# Mutating an antibody Fv against a DUF504 domain-containing protein

The target was a DUF504 domain-containing protein from the TACK group.

Target sequence: MRKRKTQEVISKALYADDPHLYTVLYRDYDQLVEESLLTFLEKEIPAHRIVAIYRDGVIVYRKGERL

Starting Fv, numbered sequentially along each chain: VH: QVQLVQSGAEVKKPGSSVKVSCKASGGTFSKWTISWVRQAPGQGLEWMGWIIVIERKTNYAQKFQGRVIITADESSNTAYMELNSLKSEDTAVYYCAKPRTERYSDTRTYYFSALDIWGQGTMVTVSS VL: DIVLTQTPLSLPVSLGDQASISCRSSQSVLDGRGNTLLHWYLQKPGQSPKLLIYKASNRASGVPDRFSGSGSGTDFTLKISRVEAEDLGVYFCSQVVQGYPYTFGAGTKLELK

Structure prediction before any mutation:
């Protein structure tokens, strides 16, 4: 599980970058959902459901891979 | 713009395996789902399975479970379908296809609908 | 798996005729959010299938308005108001209401009398 990795990416987005450039792709049961980072954080979704995080359309986190 | 181009026809013996390639162009391959559908001569269409590329997640039709392996190579934007333990009944044209990706109106939730882009097909003949 | 039953299996026509093809599903193809995930394809001789109608009634890009789809629940119809030579081939209905598997009807061959 990569909870620490996602926390590092999210923390960087919030405090060292422009969070409005970020979107999060996550698994919601049988569906994939892509939302802005800020909207994702309001929903309190478990970090293990995160499939990918994008900055300005470029992948910066992908589950099961070190980027 | 978006295209799926498949590898050439193959002739195989029973008991062997075939691996068909499907090269994508004109889009962002990592965001796609690639399905494989086959059609025996004079017969209908049969969905075999898919790969959700971003998750590297596969789902297979029950009939092919244990014999089919679908993979993707993102460095070459290519999906593959490997069918093992070939029988004469596996003689068919094999298509790769990509679904439309739809969104619900008030969310950014994706769902997959009709297969809107199809490869040209790959004939696989299994004969003794 | 959801079974799709097409009728007729063969539909002989003259050019200019109206044609009607039926697809009946073994269970509803309406998803939990109100989307009807029933689709129609045309396969011309020697070609890959081509999407005609998606989600029961939406024409795919480049599909002439003589093609229309209708229906709800389990009963669906594809109509061609005036058959042209380019319309000949095999028509398949298909569904994907549960995300996977896709299933297809057996096909309806539209052919000249």
């Amino acid at each position: 599980m990569r909870k620490r990795k996602t926390q590092e990416v999210i923390s960087k987005a919030l405090y060292a970058d422009d969070p409005h450039l970020y979107t999060v792709l996550y698994r919601d049961y049988d569906q994939l959902v892509e939302e802005s980072l800020l909207t994702f954080l309001e929903k309190e979704i478990p970090a293990h459901r995160i499939v990918a995080i994008y900055r300005d359309g470029v992948i910066v986190y992908r589950k099961g891979e070190r980027l | 713009q978006v295209q799926l181009v498949q590898s050439g026809a193959e002739v195989k013996k029973p008991g062997s395996s075939v691996k068909v390639s499907c090269k994508a162009s004109g889009g962002t391959f990592s965001k796609w789902t690639i399905s494989w559908v086959r059609q025996a001569p004079g017969q209908g269409l049969e969905w075999m399975g898919w790969i959700i590329v971003i998750e590297r997640k596969t789902n297979y039709a029950q009939k092919f479970q244990g014999r089919v392996i679908i993979t993707a190579d993102e460095s070459s934007n290519t999906a593959y379908m490997e069918l093992n333990s070939l029988k004469s009944e596996d003689t068919a044209v094999y298509y790769c296809a990509k679904p439309r990706t739809e969104r619900y109106s008030d969310t950014r939730t994706y769902y997959f609908s009709a297969l809107d882009i199809w490869g040209q097909g790959t004939m696989v003949t299994v004969s003794s | 798996d959801i079974v799709l039953t097409q009728t007729p299996l063969s539909l002989p026509v003259s050019l200019g005729d109206q044609a009607s093809i039926s697809c009946r599903s073994s269970q509803s193809v309406l998803d939990g959010r109100g989307n009807t995930l029933l689709h129609w394809y045309l396969q011309k001789p020697g070609q890959s299938p081509k999407l005609l109608i998606y989600k029961a009634s939406n024409r795919a890009s480049g599909v002439p308005d003589r093609f229309s789809g209708s229906g709800s629940g389990t009963d669906f119809t594809l109509k061609i108001s005036r058959v042209e030579a380019e319309d000949l081939g095999v028509y398949f209905c298909s569904q994907v209401v549960q995300g996977y598997p896709y299933t297809f009807g057996a096909g309806t061959k539209l052919e000249l009398k």

All structures and binding effects described here come from computation, not experiment.

## Mutant 1: heavy-chain Ile54→Trp

Predicted affinity fell sharply, and the starting design remained the baseline. Ile54, in CDR-H2, had packed against target Leu25, Val51, Ala52 and Arg62, with a backbone hydrogen bond to Arg62. The mutant could not be placed reliably, suggesting that tryptophan was too bulky for this largely nonpolar patch.

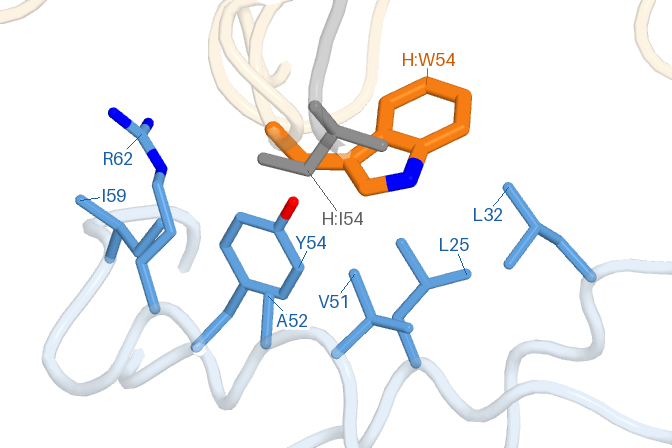
Heavy-chain Ile54→Trp near target Leu25, Val51, Ala52 and Arg62, with the old side chain gray, the new one orange and target residues blue. In every panel, a dashed line is a polar contact in that particular model; only those that persist from model to model count as bonds in the text.

## Mutant 2: heavy-chain Ile54→Thr and Glu55→Asp

This pair was predicted to be strongly deleterious and was dropped. Glu55 had formed a salt bridge with target Arg27 and packed against Val51. No dependable binding mode emerged, perhaps because threonine offered less nonpolar surface and aspartate less reach.

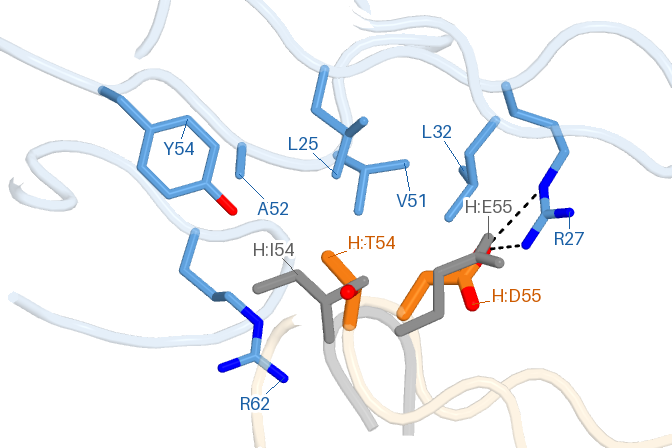
Heavy-chain Ile54→Thr and Glu55→Asp beside target Leu25, Arg27 and Val51.

## Mutant 3: heavy-chain Arg108→Lys

The mutation was predicted to be neutral, leaving the baseline unchanged. In CDR-H3, Arg108 had packed against target Glu34 and hydrogen-bonded to its backbone. Lysine made a backbone-to-backbone bond there, which requires no particular side chain.

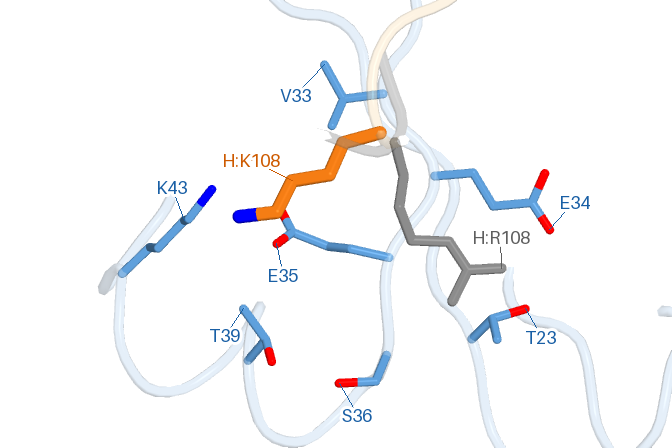
Heavy-chain Arg108→Lys near target Val33, Glu34 and Glu35.

## Mutant 4: heavy-chain Val53→Thr and Ile54→Thr

Predicted affinity dropped steeply, so neither mutation was kept. Both original residues had hydrogen-bonded to target Arg62 through their backbones. The mutant's position was uncertain; adding hydroxyl groups at a nonpolar patch may have been costly.

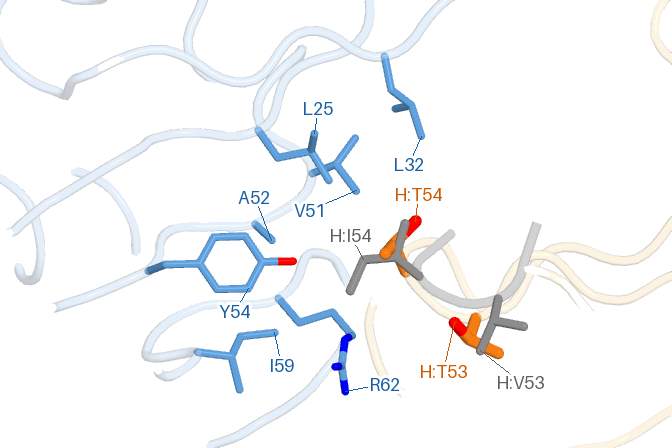
Heavy-chain Val53→Thr and Ile54→Thr with target Val51, Ala52 and Arg62.

## Mutant 5: light-chain Asp31→Asn and Arg33→His

Predicted affinity rose, making this mutant the baseline. In CDR-L1, Asp31 had lacked a steady contact, whereas asparagine grazed target Asp30. Histidine preserved arginine's hydrogen bond to target Gln31, packed against that residue and added a bond to Asp30. Heavy-chain Tyr110 and Phe112 also gained packing against target Leu32. Removing a negative charge near an acidic loop plausibly helped, although neither mutation was isolated here.

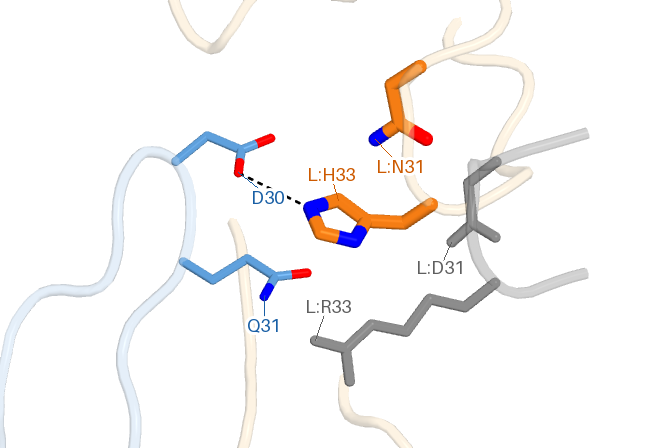
Light-chain Asp31→Asn and Arg33→His beside target Asp30 and Gln31.

## Mutant 6: heavy-chain Thr109→Trp

Predicted affinity barely moved, and threonine stayed. It had packed against target Gln31 and Val33; tryptophan instead packed against Glu34 and bonded to its backbone as the Fv shifted. Heavy-chain Arg108 lost its own backbone bond to that glutamate, so the contacts seem to have been traded.

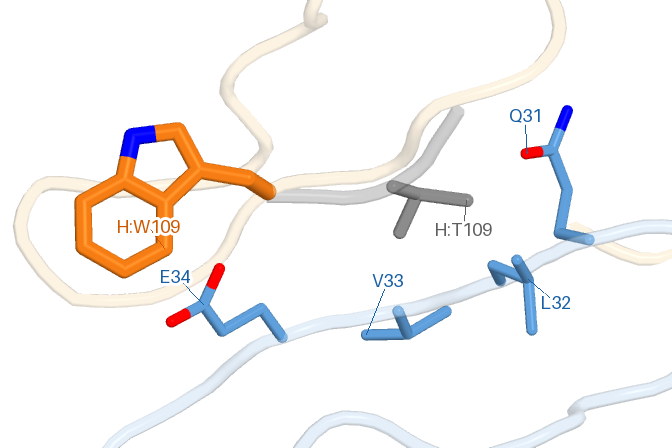
Heavy-chain Thr109→Trp alongside target Gln31, Val33 and Glu34.

## Mutant 7: heavy-chain Tyr111→Gly

This mutation was predicted to be beneficial and entered the baseline. Tyrosine had only brushed target Asp30 and Gln31, and glycine brushed Gln31 alone. Elsewhere, heavy-chain Lys31 replaced Arg103 as the salt-bridge partner of target Glu34 and packed against target Tyr54. Heavy-chain Thr107 gained a hydrogen bond to target Glu35, while Tyr104 lost one to Gln31. The benefit may have come indirectly, from the loop resettling.

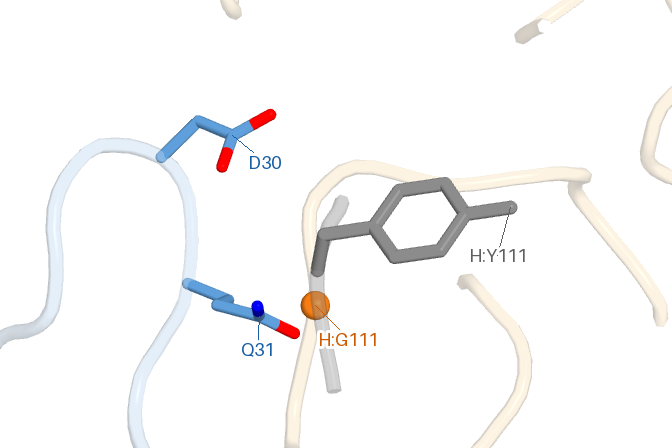
Heavy-chain Tyr111→Gly near target Asp30 and Gln31.

## Mutant 8: heavy-chain Lys31→Arg, Asp106→Leu, Arg108→Asp and Tyr110→Arg

Together these lowered predicted affinity and were discarded. Arg31 preserved lysine's contacts, and position 106 stayed peripheral. Asp108 kept the backbone bond but placed a negative charge near target Glu34. Arg110 turned tyrosine's hydrogen bond to Glu34 into a salt bridge, yet lost packing against target Leu32. Repulsion and poorer packing may have outweighed the new ion pair.

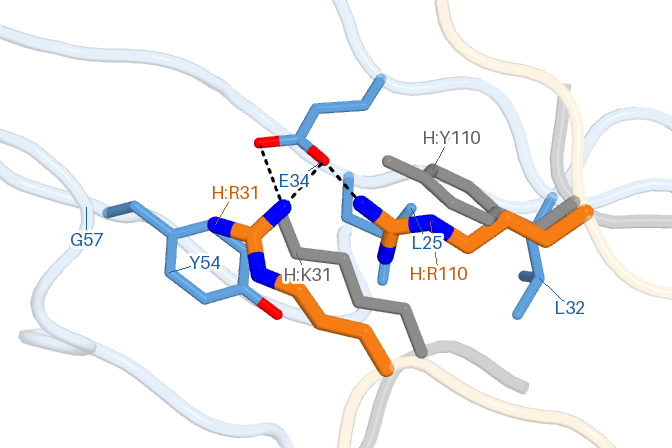
Heavy-chain Tyr110→Arg and Lys31→Arg with target Leu25, Leu32, Glu34 and Tyr54.

## Mutant 9: heavy-chain Lys31→Leu, Trp32→Leu, Glu55→Leu and Asp106→Gly

A large fall in predicted affinity ruled out this set. No credible complex was obtained. Leucine could not reproduce the salt bridges from Lys31 to target Glu34 or from Glu55 to target Arg27, a likely cost. Trp32 and Asp106 had made little contact, though either might have supported its loop.

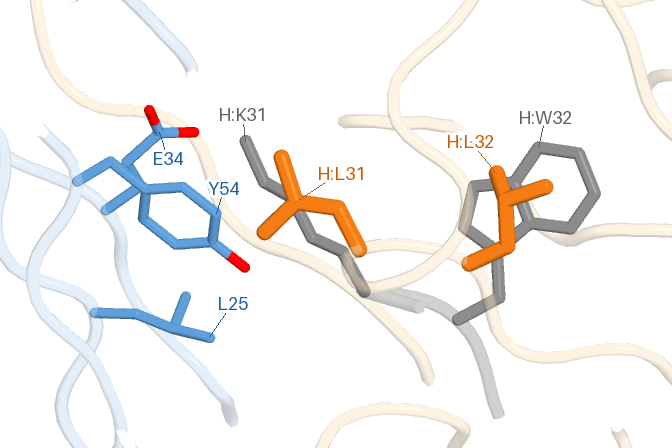
Heavy-chain Lys31→Leu and Trp32→Leu near target Leu25, Glu34 and Tyr54.

## Mutant 10: heavy-chain Lys31→Trp, Thr107→His and Tyr110→Leu; light-chain Leu37→Arg

The combination was predicted to be highly deleterious and was set aside. The Fv shifted, and Trp31 lay against target Ile59 instead of Glu34 and Tyr54. His107 lost the hydrogen bond to target Glu35. Leu110 retained only the backbone bond to target Leu32, giving up tyrosine's packing and its bond to Glu34. Light-chain position 37 made no steady contact either way. The losses along the target strand probably added up.

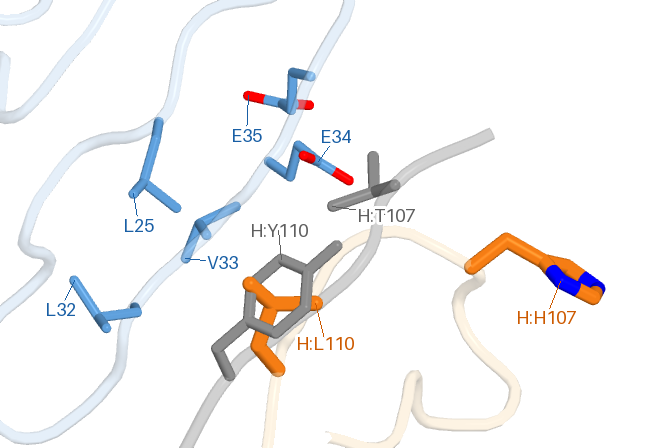
Heavy-chain Tyr110→Leu and Thr107→His beside target Leu25, Leu32, Glu34 and Glu35.

## Mutant 11: heavy-chain Ile54→Phe and Gly111→Arg; light-chain Leu37→Met and Val97→Ile

Predicted affinity declined, and the baseline stood. Phe54 still occupied isoleucine's patch but exchanged target Leu25 for Ile59, while heavy-chain Val53 lost its backbone bond to target Arg62. Arg111 gained contacts with target Asp30, Gln31 and Leu32; neither light-chain replacement made steady contact. The ring may have fitted less well than isoleucine, though its effect was not isolated.

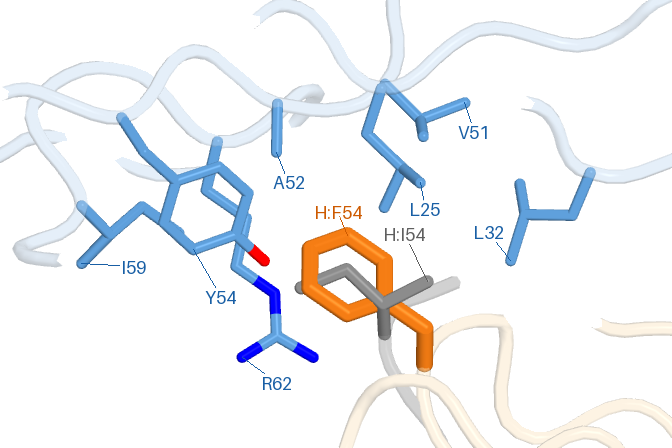
Heavy-chain Ile54→Phe among target Leu25, Val51, Ala52, Ile59 and Arg62.

## Mutant 12: heavy-chain Ile52→Thr, Ile54→Thr, Arg56→Thr and Thr107→Asp

These mutations cut predicted affinity severely and were rejected. As with the earlier Thr54 mutants, the binding mode was unresolved. Ile52 had scarcely met the target, but Arg56 had formed a salt bridge with target Glu65, which threonine could not replace. Aspartate also put a negative charge where Thr107 had bonded to target Glu35. Any of these changes could have contributed.

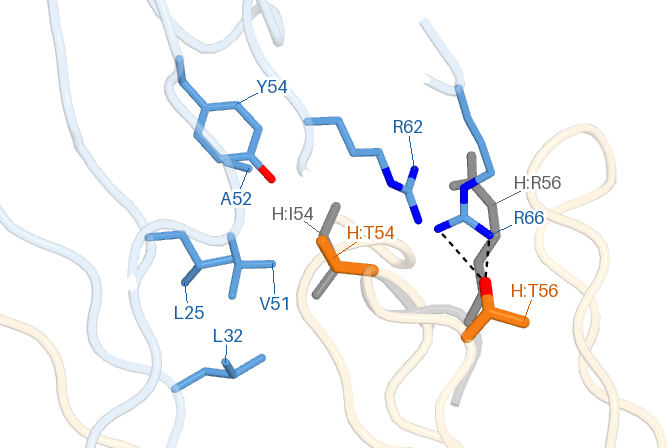
Heavy-chain Ile54→Thr and Arg56→Thr near target Val51, Ala52 and Arg62.

## Mutant 13: heavy-chain Asp106→Gly; light-chain Leu30→Val, Asn31→Asp and His33→Tyr

The set was predicted to be neutral and was not adopted. Gly106 remained peripheral, and Val30 and Asp31 made no steady contact. Tyr33 gave up histidine's hydrogen bonds to target Asp30 and Gln31, merely skimming Asp28 and Tyr29. The contacts did not explain why this cost so little.

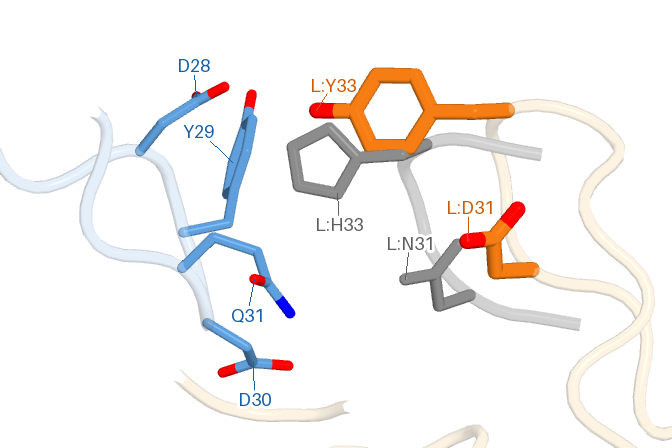
Light-chain His33→Tyr and Asn31→Asp beside target Asp28, Tyr29, Asp30 and Gln31.

## Mutant 14: heavy-chain Ser30→Asn; light-chain Leu37→Arg

Predicted affinity held steady, as did the baseline. Asn30, in CDR-H1, hydrogen-bonded to target Tyr54, which serine had only grazed, and Arg37 gained a salt bridge with target Asp30. Such polar contacts may only have repaid the cost of displacing water.

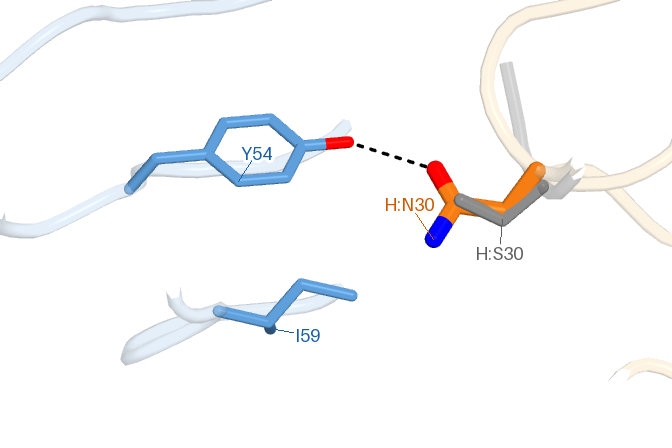
Heavy-chain Ser30→Asn near target Tyr54 and Ile59.

## Mutant 15: heavy-chain Ser30→Glu, Arg108→Tyr and Gly111→Tyr; light-chain His33→Arg

Predicted affinity increased, and all four mutations joined the baseline. Glu30 hydrogen-bonded to target Tyr54, and Tyr108 kept the backbone bond to Glu34. The restored Tyr111 now packed against target Gln31. Light-chain Arg33, also restored, traded histidine's hydrogen bonds for a salt bridge with target Asp28. Heavy-chain Phe112 gained a backbone bond to target Asp30 and packing against Leu32. Since glycine had earlier been favored at position 111, the preference there may depend on neighboring residues.

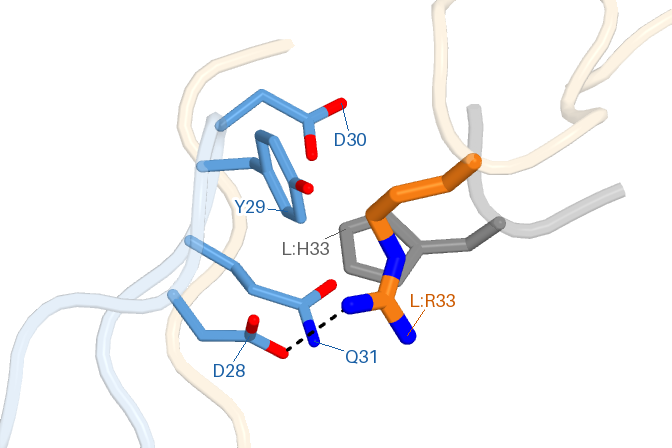
Light-chain His33→Arg beside target Asp28, Tyr29, Asp30 and Gln31.

## Mutant 16: heavy-chain Thr107→Val, Tyr108→Leu, Thr109→Ile and Tyr110→Ser

This CDR-H3 set was predicted to be deleterious and went no further. The backbone bonds at 108 and 110 survived, and Ile109 added packing against target Val33. However, Val107 could not hydrogen-bond to target Glu35, and Ser110 lost tyrosine's packing against Leu25 and Leu32 and its bond to Glu34. Backbone pairing alone was apparently insufficient.

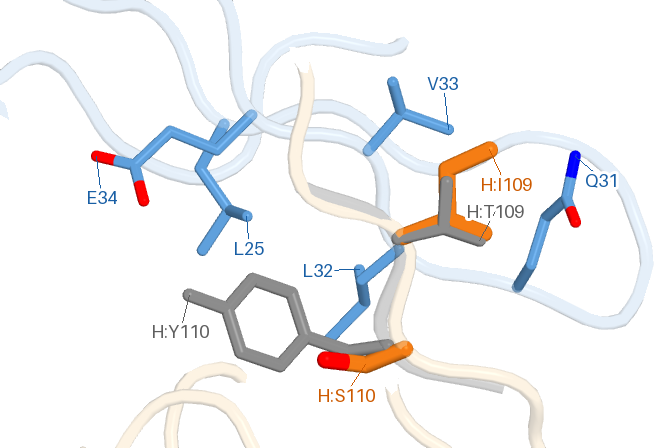
Heavy-chain Tyr110→Ser and Thr109→Ile with target Leu25, Leu32, Val33 and Glu34.

## Mutant 17: light-chain Arg33→His

On its own, this mutation was predicted to be neutral, and arginine was retained. Histidine still packed against target Tyr29 but lost the salt bridge with Asp28. That bridge therefore seemed dispensable, suggesting that the gains in mutants 5 and 15 owed more to their other mutations.

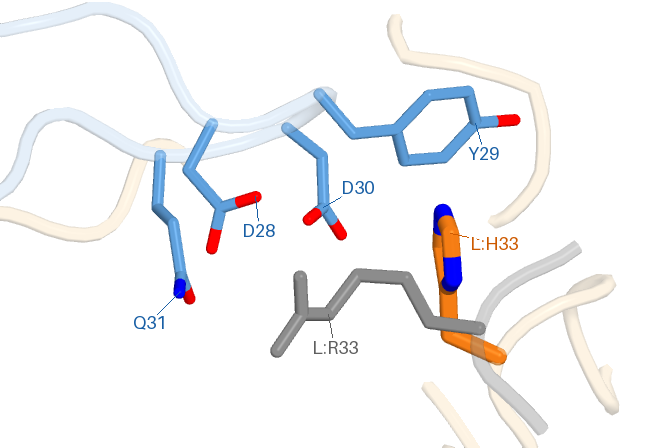
Light-chain Arg33→His near target Asp28 and Tyr29.

## Mutant 18: heavy-chain Glu30→Leu, Ile52→Val and Phe112→Asp; light-chain Asn31→Arg

Predicted affinity was essentially unchanged, and the baseline was kept. Leu30 and light-chain Arg31 lost hydrogen bonds to target Tyr54 and Asp30, respectively, while Val52 stayed marginal. Asp112 surrendered much of phenylalanine's packing but kept its backbone bond and formed a salt bridge with target Arg27, which may have offset the losses.

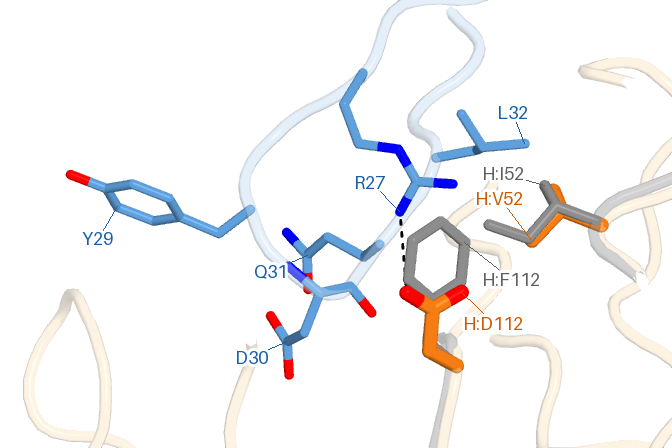
Heavy-chain Phe112→Asp and Ile52→Val with target Arg27, Asp30 and Leu32.

## The final design

Mutant 15 was best overall, with a confidently modelled interface and far higher predicted affinity than the start. After the two reversions, its net mutations were heavy-chain Ser30→Glu and Arg108→Tyr and light-chain Asp31→Asn.

Final Fv: VH: QVQLVQSGAEVKKPGSSVKVSCKASGGTFEKWTISWVRQAPGQGLEWMGWIIVIERKTNYAQKFQGRVIITADESSNTAYMELNSLKSEDTAVYYCAKPRTERYSDTYTYYFSALDIWGQGTMVTVSS VL: DIVLTQTPLSLPVSLGDQASISCRSSQSVLNGRGNTLLHWYLQKPGQSPKLLIYKASNRASGVPDRFSGSGSGTDFTLKISRVEAEDLGVYFCSQVVQGYPYTFGAGTKLELK

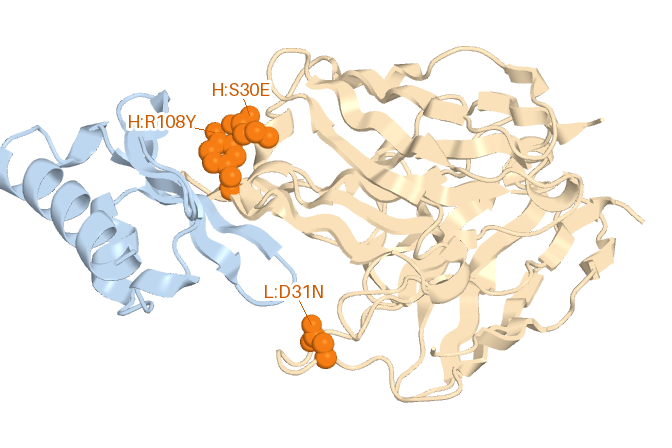
The final complex, with the target pale blue, the binder pale orange and side chains differing from the start as orange spheres.

## What this target wants from a binder

The predictions favored two heavy-chain anchors. In CDR-H2, position 54 did best with a medium-sized aliphatic side chain, isoleucine, against target Leu25, Ala52 and Arg62. In CDR-H3, positions 108, 110 and 112 paired their backbones with target Glu34, Leu32 and Asp30. Position 108 accepted varied side chains, whereas 110 appeared to need tyrosine's combination of ring and hydroxyl, though it was only changed alongside other residues.

Around these anchors, the favored designs kept heavy-chain Lys31, Glu55 and Arg56 opposite target Glu34, Arg27 and Glu65, and the Thr107 hydroxyl beside target Glu35. Light-chain position 33 was permissive, and extra peripheral polar contacts did not reliably raise predicted affinity.

The predictions argued against aromatic or polar replacements at heavy-chain 54, removing several salt bridges together, and placing acidic side chains beside target Glu34 and Glu35.